The target is the sugar-specific transcriptional regulator TrmB from Halobacteria.

Target sequence: MDEETRAVLEEMPPSAKLVYKTLEYEGPLTQGELATESLLPSRTVRYALTTLTEEGVIEERLHIQDARKRLYSLSSEEHATADSDIAVDEPS

Starting minibinder sequence: SNPFSFAADAKEVRRSKRMTARYIKRTERLLANGEEGLSEEVRAALRARLKKLKRTYRLYEEVLSS

A model of the two together, with the target as the first chain:
Amino acid sequence: MDEETRAVLEEMPPSAKLVYKTLEYEGPLTQGELATESLLPSRTVRYALTTLTEEGVIEERLHIQDARKRLYSLSSEEHATADSDIAVDEPS
Amino acid sequence: SNPFSFAADAKEVRRSKRMTARYIKRTERLLANGEEGLSEEVRAALRARLKKLKRTYRLYEEVLSS
């Protein structure tokens, strides 16, 4: 996490920090998946996502299977990998 | 007014942390006791869920400390 992102997050409520960190560990997720993973009410997740997106620390895209849904991911982690299931290179 | 004042927000996160602690204990009991006779697929899913729950629990602690 770079210095600019850290500074932005420090001013945010705990739920927004939690949503950001959940995306950091789990990769791209919908609002519903974030609510499930974080055990936060949907309205809390939605507000956090709006705030994080407005600050530019996460990105939203249309969901491939349902254009009414949004898929959220970290701005910086999306550059490295969109799928956290792909492990780093390990010795065979 | 803002439905997400820091105090109200922290209260919701503390509630989520409490729920997660309960899920952790339940999952640990299921795996430790071996009473379930569960398939290997179910056991693997429980271990994966437990790992995620413990990570999430640490995140709650981290974001609640200021």
């Amino acid at each position: 996490m770079d210095e600019e992102t850290r500074a932005v997050l420090e001013e945010m409520p705990p739920s927004a920090k939690l949503v950001y960190k959940t995306l950091e560990y789990e990769g791209p997720l919908t609002q519903g998946e974030l609510a499930t993973e974080s055990l936060l009410p949907s309205r809390t997740v939605r507000y956090a996502l709006t705030t994080l997106t407005e600050e530019g620390v996460i990105e939203e895209r249309l969901h491939i299977q349902d254009a009414r849904k949004r898929l959220y991911s970290l701005s910086s982690e999306e550059h490295a990998t969109a799928d956290s299931d792909i492990a780093v290179d390990e010795p065979s | 007014s803002n439905p997400f004042s820091f105090a109200a927000d922290a209260k919701e996160v503390r509630r989520s942390k409490r729920m997660t602690a309960r899920y952790i204990k339940r999952t640990e009991r299921l795996l430790a006791n071996g009473e379930e006779g569960l398939s290997e697929e179910v056991r693997a899913a429980l271990r994966a869920r437990l790992k995620k729950l413990k990570r999430t629990y640490r995140l709650y602690e981290e974001v609640l400390s200021s």

All structures and binding changes described here are computational predictions, not experimental observations.

Trial 1 makes the binder substitutions V13I/L59Q/V63W. V13, on the first helix, rests against target P14 and S15. On the second helix, L59 meets target L18, K21 and Y25, while V63 nestles among target P14, K17, L18 and K21. According to the prediction, this variant binds far worse than the starting design, which remains the incumbent, the best design so far. No reliable bound structure emerges. Tryptophan may be too bulky for the valine's niche, though any of the changes could be responsible.

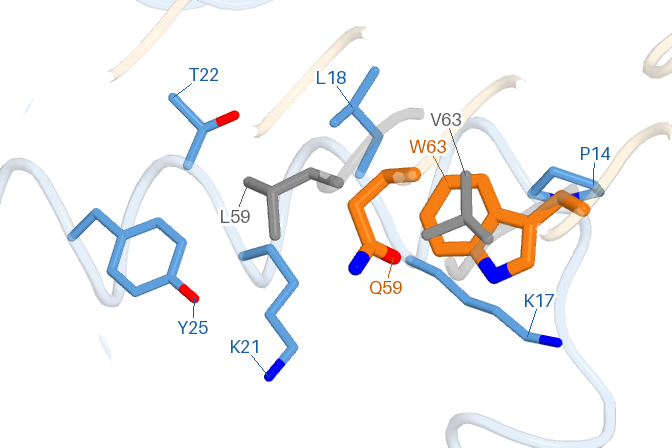
V63W and L59Q near target P14, L18, K21 and Y25, with old side chains in gray, new ones in orange and target residues in blue. In every panel, a dashed line is a polar contact in that particular model; the text counts only contacts that most of the models share.

Trial 2 tests S16M/T56K. Binder S16 leans on target L39 and hydrogen-bonds to its backbone, while T56 grazes target E37. Given these substitutions, the binder is expected to bind worse. M16 still touches the leucine but loses the hydrogen bond, and K56 gains one to the backbone of target E37. Salt bridges from binder E12 to target R43 and from binder K52 to target E37 also disappear, so the polar losses may outweigh the gains.

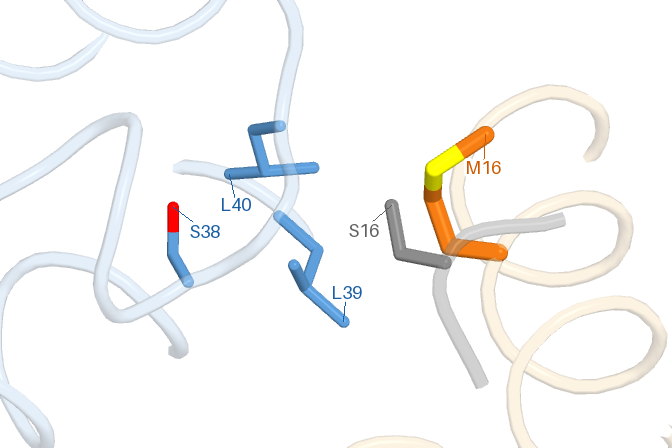
S16M beside target S38, L39 and L40.

Trial 3 changes the same positions with S16L/T56S/L64Y, also replacing a second-helix leucine that touches target P14. Introduced into the incumbent, the set produces a large predicted loss in binding. The binder cannot be placed with confidence, so there are no contacts to explain why, although leucine cannot supply serine's side-chain hydrogen bond.

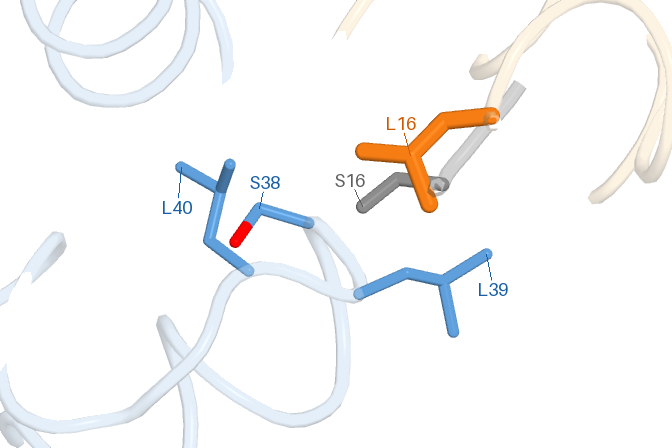
S16L with target S38, L39 and L40.

Trial 4, F4M/S16F, replaces that serine again, along with F4, a binder loop residue lying against target R43. The variant is predicted to bind about as well as the incumbent, which stays. M4 has no lasting contact, while F16 trades target L39 for P41. An aromatic ring against proline may compensate for the missing hydrogen bond.

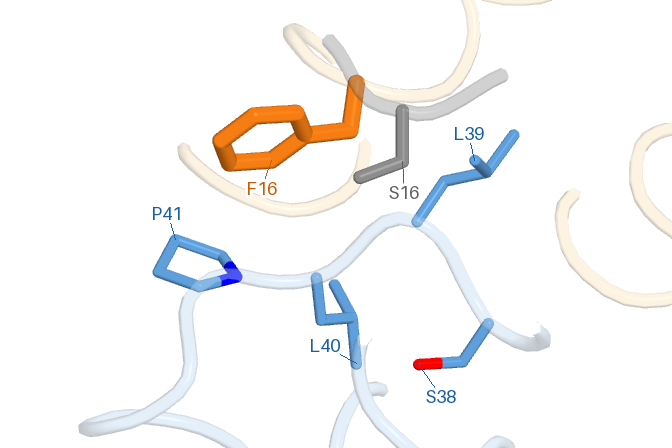
S16F near target S38, L39, L40 and P41.

Trial 5 combines D9W/S16L/K52Y. Binder D9, on the first helix, sits against target P13 and hydrogen-bonds to both the backbone and side chain of target S15. S16 holds target L39, and K52, on the second helix, forms salt bridges with target E26 and E37. With these changes, the binder is expected to bind far worse. No dependable complex is found. Swapping a small hydrogen-bond acceptor for tryptophan is a plausible cause, but it is not tested alone.

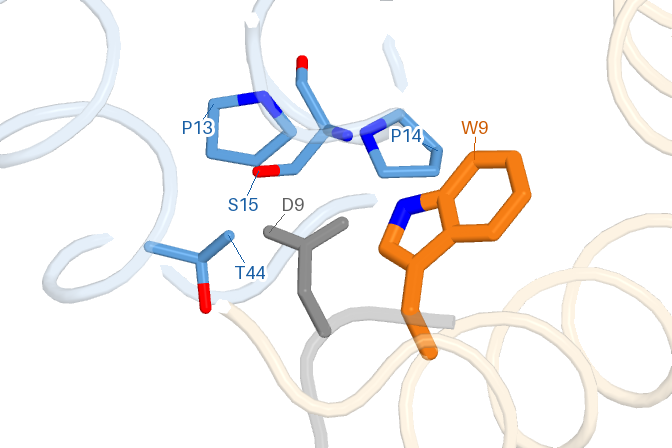
D9W among target P13, P14, S15 and T44.

Trial 6 is F6Y/E12L/K52R. On the first helix, F6 covers target M12 and P13, while E12 touches target P41, pairs with R43 and hydrogen-bonds to T44. Binder K52 bridges the target glutamates. The substitutions produce essentially no net change in predicted binding and are not kept. Y6 extends to target P14, L12 lies against target P41 and T44 without polar bonds, and R52 has no stable partner. Either those bonds contribute little or the new packing offsets their loss.

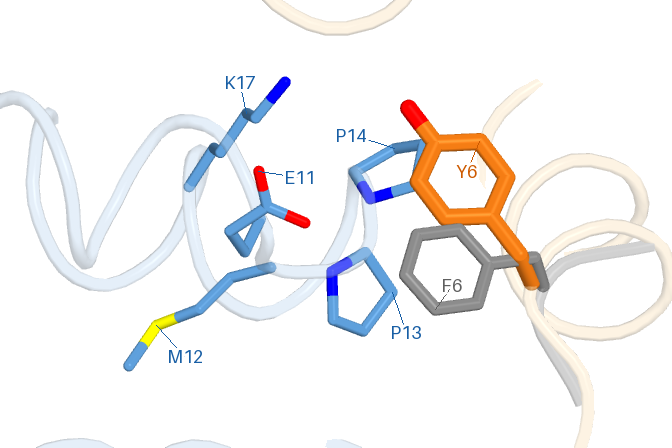
F6Y alongside target M12, P13 and P14.

Trial 7 tries R55M/T56S on the second helix. R55 lies against target Y25 and forms a salt bridge with target E26, while T56 only brushes target E37. According to the prediction, this variant binds better, and it becomes the incumbent. M55 keeps the tyrosine contact without the salt bridge, and S56 still only brushes the glutamate. An uncharged, flexible chain may suit the aromatic surface better than arginine, but the contacts reveal no obvious gain and neither substitution is isolated.

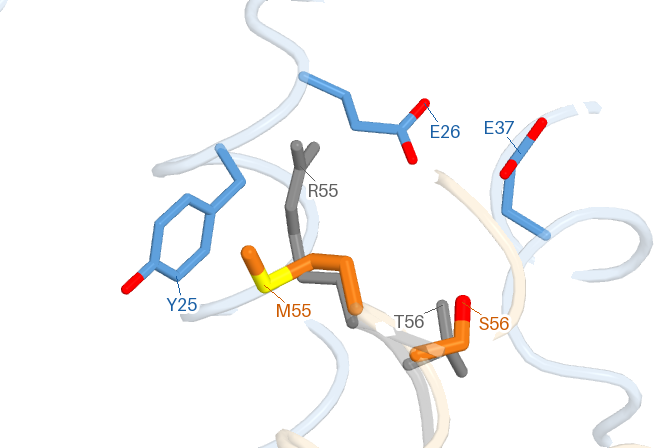
R55M and T56S facing target Y25, E26 and E37.

Trial 8 applies F4A/T20V/M55R. In the new incumbent, F4 touches target P13, T44 and Y47, T20 on the first helix skims target L39, and M55 rests on target Y25. So altered, the binder is predicted to bind worse. A4 loses the loop's contacts, V20 remains marginal, and R55 recovers its salt bridge to target E26. Restoring that charge pair is apparently not enough to offset losses that include the contact between binder L59 and target L18.

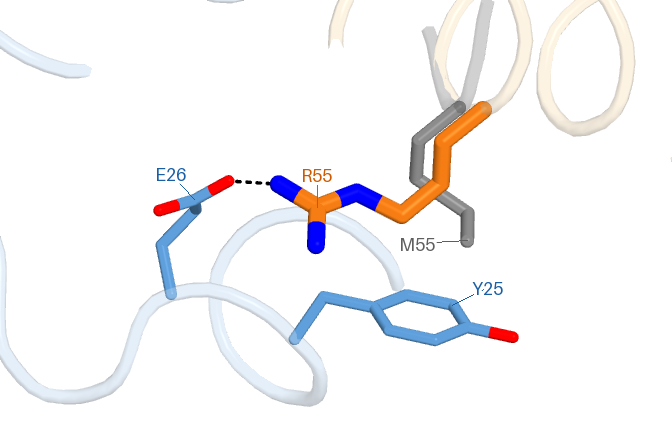
M55R beside target Y25 and E26.

Trial 9, F4S/M55K/L64E, replaces the same phenylalanine and methionine, plus the leucine touching target P14. In the incumbent, these substitutions produce a large loss in computed binding. Neither S4 nor E64 holds on to the target, although K55 touches target Y25 and pairs with E26. Again, a salt bridge seems a poor exchange for nonpolar packing.

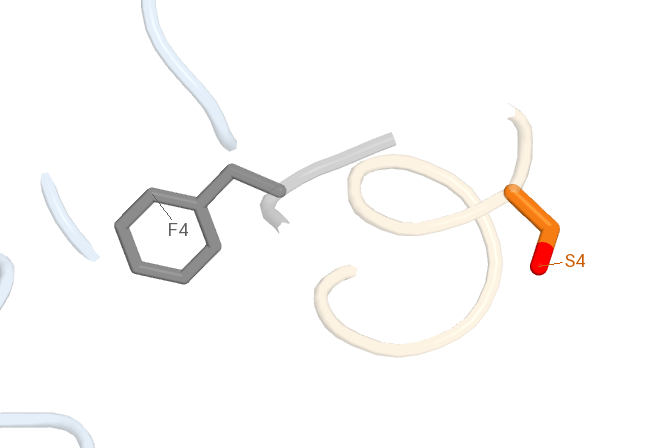
F4S, with the old binder laid onto the new pose and no target residue close enough to draw.

Trial 10 brings F6I/D9Y/K52R. F6 covers target M12 and P13, D9 hydrogen-bonds to target S15, and K52 pairs with target E26 and E37. The prediction has this variant binding far worse than the incumbent. It yields no trustworthy bound arrangement. As in trial 5, an aromatic residue replaces binder D9, which strengthens the suspicion that this spot needs a small polar group.

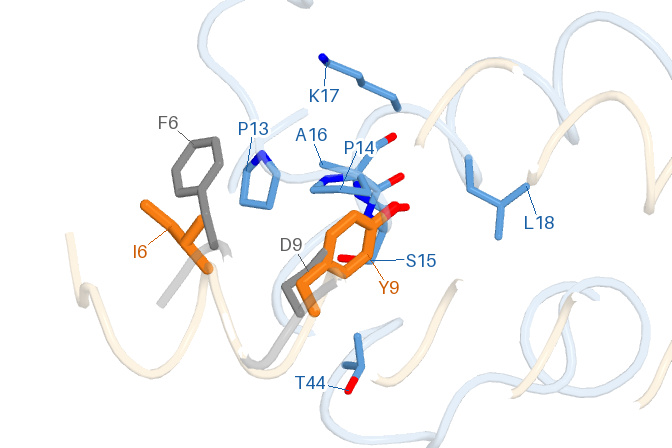
D9Y and F6I near target P13, P14 and S15, with the variant laid onto the earlier design's pose.

Trial 11 pairs M19R/K52R. M19, on the first helix, hardly reaches target L39, and K52 bridges target E26 and E37. Given both arginines, the binder is expected to bind worse. R19 stays peripheral and R52 preserves the salt bridges, so the local contacts explain little. One possible cost lies elsewhere: binder S16 loses a hydrogen bond that it makes to the backbone of target S38 in the incumbent.

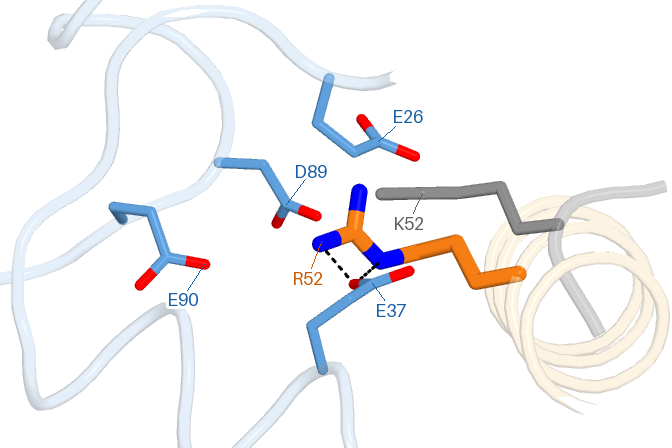
K52R with target E26, E37, D89 and E90.

Trial 12 tests F4D/V13W/S66W. F4 meets target P13, T44 and Y47, V13 sits against target P14 and S15, and the terminal S66 hydrogen-bonds to target K17. Together, the substitutions produce a steep drop in predicted binding. No convincing complex results. Both larger residues tried at binder position 13 have now accompanied large losses, which suggests limited room there without proving it.

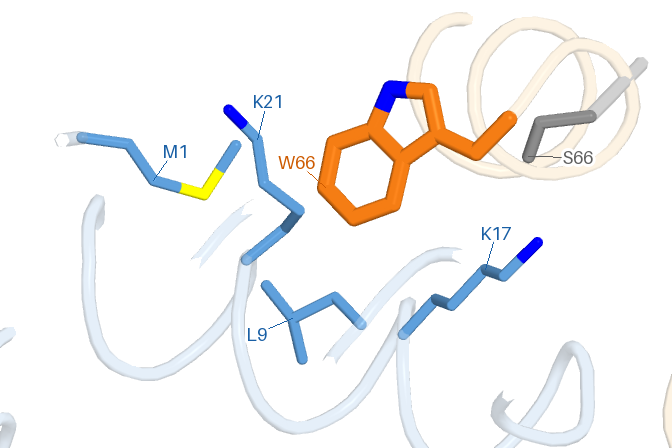
S66W near target M1, L9, K17 and K21.

Trial 13 makes F4K/E12D/L59F. Besides the loop phenylalanine, it changes E12, which engages target P41, R43 and T44, and L59, which lies across target L18, K21 and Y25. According to the prediction, binding is about the same, and the incumbent stays. K4 sits near the like charge of target R43, the shorter D12 keeps its hydrogen bond to target T44 but loses the salt bridge, and F59 retains target K21 and Y25. These positions appear fairly tolerant.

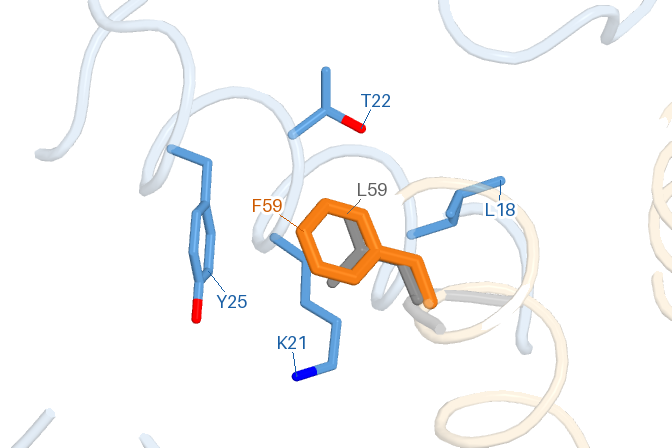
L59F among target L18, K21, T22 and Y25.

Trial 14 introduces M19R/Y60H/S66Q. M19 skims target L39, Y60 on the second helix touches target L18 and hydrogen-bonds to the backbone of target S38, and S66 bonds to target K17. With this set, the binder is predicted to bind better, and all three substitutions enter the incumbent. R19 now hydrogen-bonds to the backbone of target L39. H60 keeps the tyrosine's interactions and also settles against target S38, while Q66 only grazes target K17. Binder S56 gains a hydrogen bond to the backbone of target E37, although binder K52 loses its salt bridge to that residue.

The gain may come from a closer match to the target's exposed backbone from E37 to L39, where carbonyl oxygens can accept hydrogen bonds. R19 made no such bond in trial 11, so its contribution probably depends on the changes around it.

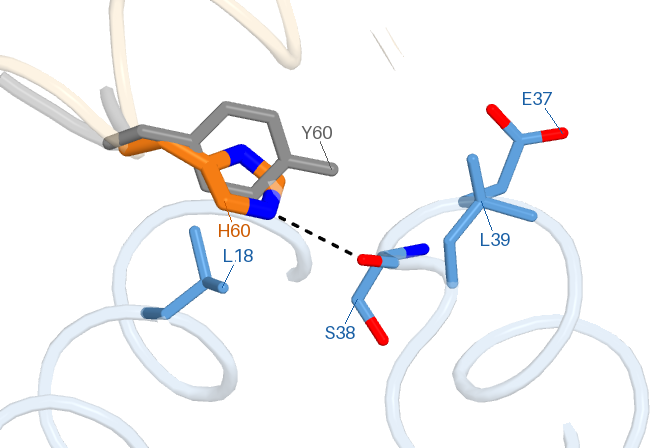
Y60H beside target L18, E37, S38 and L39.

Trial 15 tries D9E/M55K/V63A. D9 grips the backbone and side chain of target S15, M55 rests on target Y25, and V63 fills the space among target P14, K17, L18 and K21. Introduced into the incumbent, the set produces a large predicted loss in binding. The longer E9 keeps the side-chain hydrogen bond but misses the backbone, K55 touches the tyrosine with no salt bridge, and A63 no longer reaches target P14 or K21. Each could contribute, and even conservative substitutions may be costly where geometry is tight.

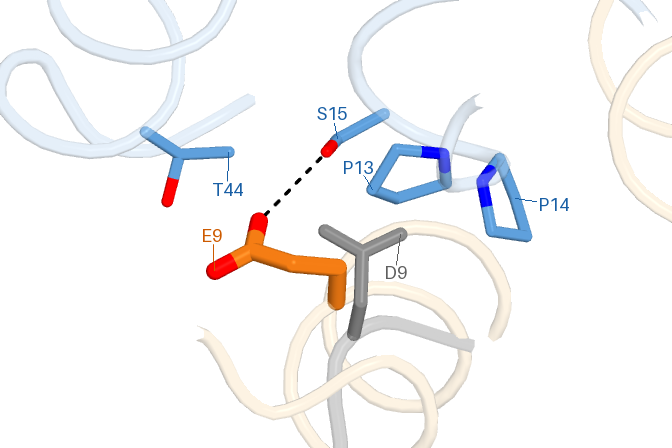
D9E near target P13, P14, S15 and T44.

Trial 16 places F6Y/A8G on the first helix. F6 now spans target E11, M12 and P13, whereas A8 has no consistent target contact. The variant is predicted to bind much like the incumbent and is not adopted. Y6 shifts to target P13 and P14, and G8 stays out of contact. Either aromatic ring seems able to cover this proline-rich patch.

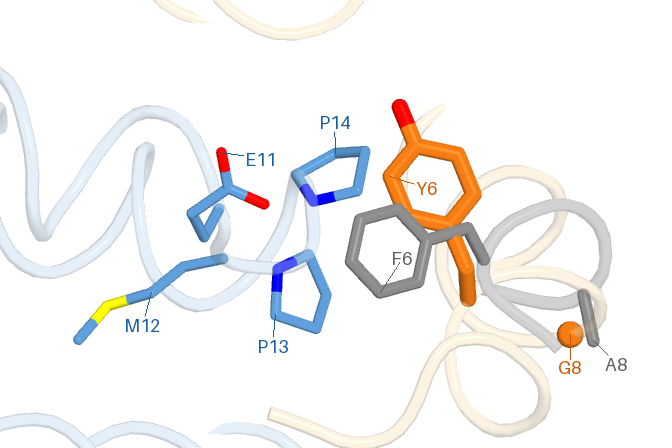
F6Y and A8G with target E11, M12, P13 and P14.

Trial 17 combines F4M/F6Y. F4 has no lasting target contact in this incumbent, and F6 lies along target E11, M12 and P13. Given these substitutions, the binder is expected to bind about the same, so the incumbent is retained. M4 is also unengaged, and Y6 again moves onto target P13 and P14, consistent with the previous trial.

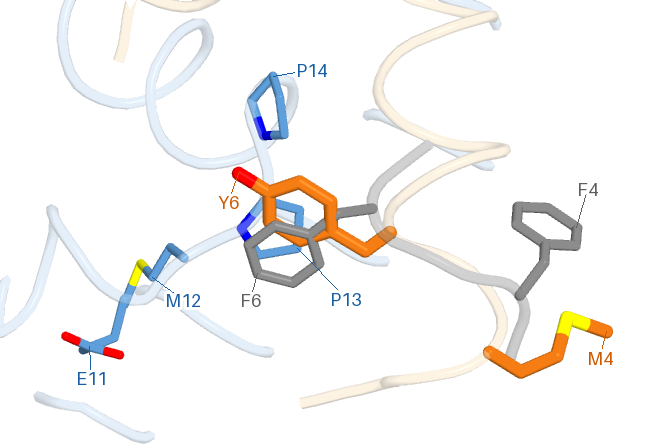
F6Y and F4M with target E11, M12, P13 and P14.

The best design overall comes from trial 14 and carries M19R/R55M/T56S/Y60H/S66Q relative to the start. It is predicted to bind far better than the starting design, with a confidently modelled interface.

Final sequence: SNPFSFAADAKEVRRSKRRTARYIKRTERLLANGEEGLSEEVRAALRARLKKLKMSYRLHEEVLSQ

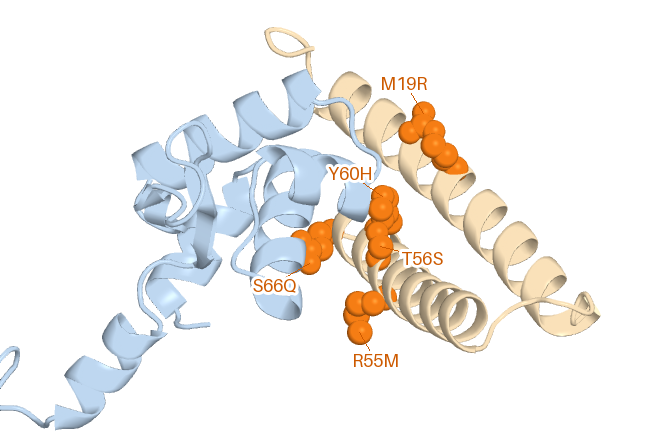
The whole final complex, with the target in pale blue, the binder in pale orange and side chains that differ from the start as orange spheres.

Against TrmB, the predictions favor closely fitted nonpolar side chains combined with hydrogen bonds to the target's backbone, though every trial changed several residues and individual preferences remain inferences. On the binder's first helix, that means phenylalanine or tyrosine at position 6 over target P13, aspartate at 9 to hold target S15, and a compact valine at 13 against target P14. The target's backbone from E37 to L39 is best served by hydrogen-bond donors, here binder S16, R19, S56 and H60, with binder Y23 resting on target L39. Along the target helix from P14 to Y25, the favored binder residues are an uncharged methionine at 55, leucine or phenylalanine at 59 and valine at 63. Binder E62, never varied, pairs with target K21.

The predictions argue against replacing binder D9, enlarging V13, making V63 much larger or smaller, or putting a positive charge back at 55. Leucine at 16 and replacements of L64 also appear only in variants with large predicted losses. Binder positions 4 and 12 look more forgiving, and salt bridges to target E26, E37 and R43 seem to matter less than a snug fit and well-placed backbone hydrogen bonds.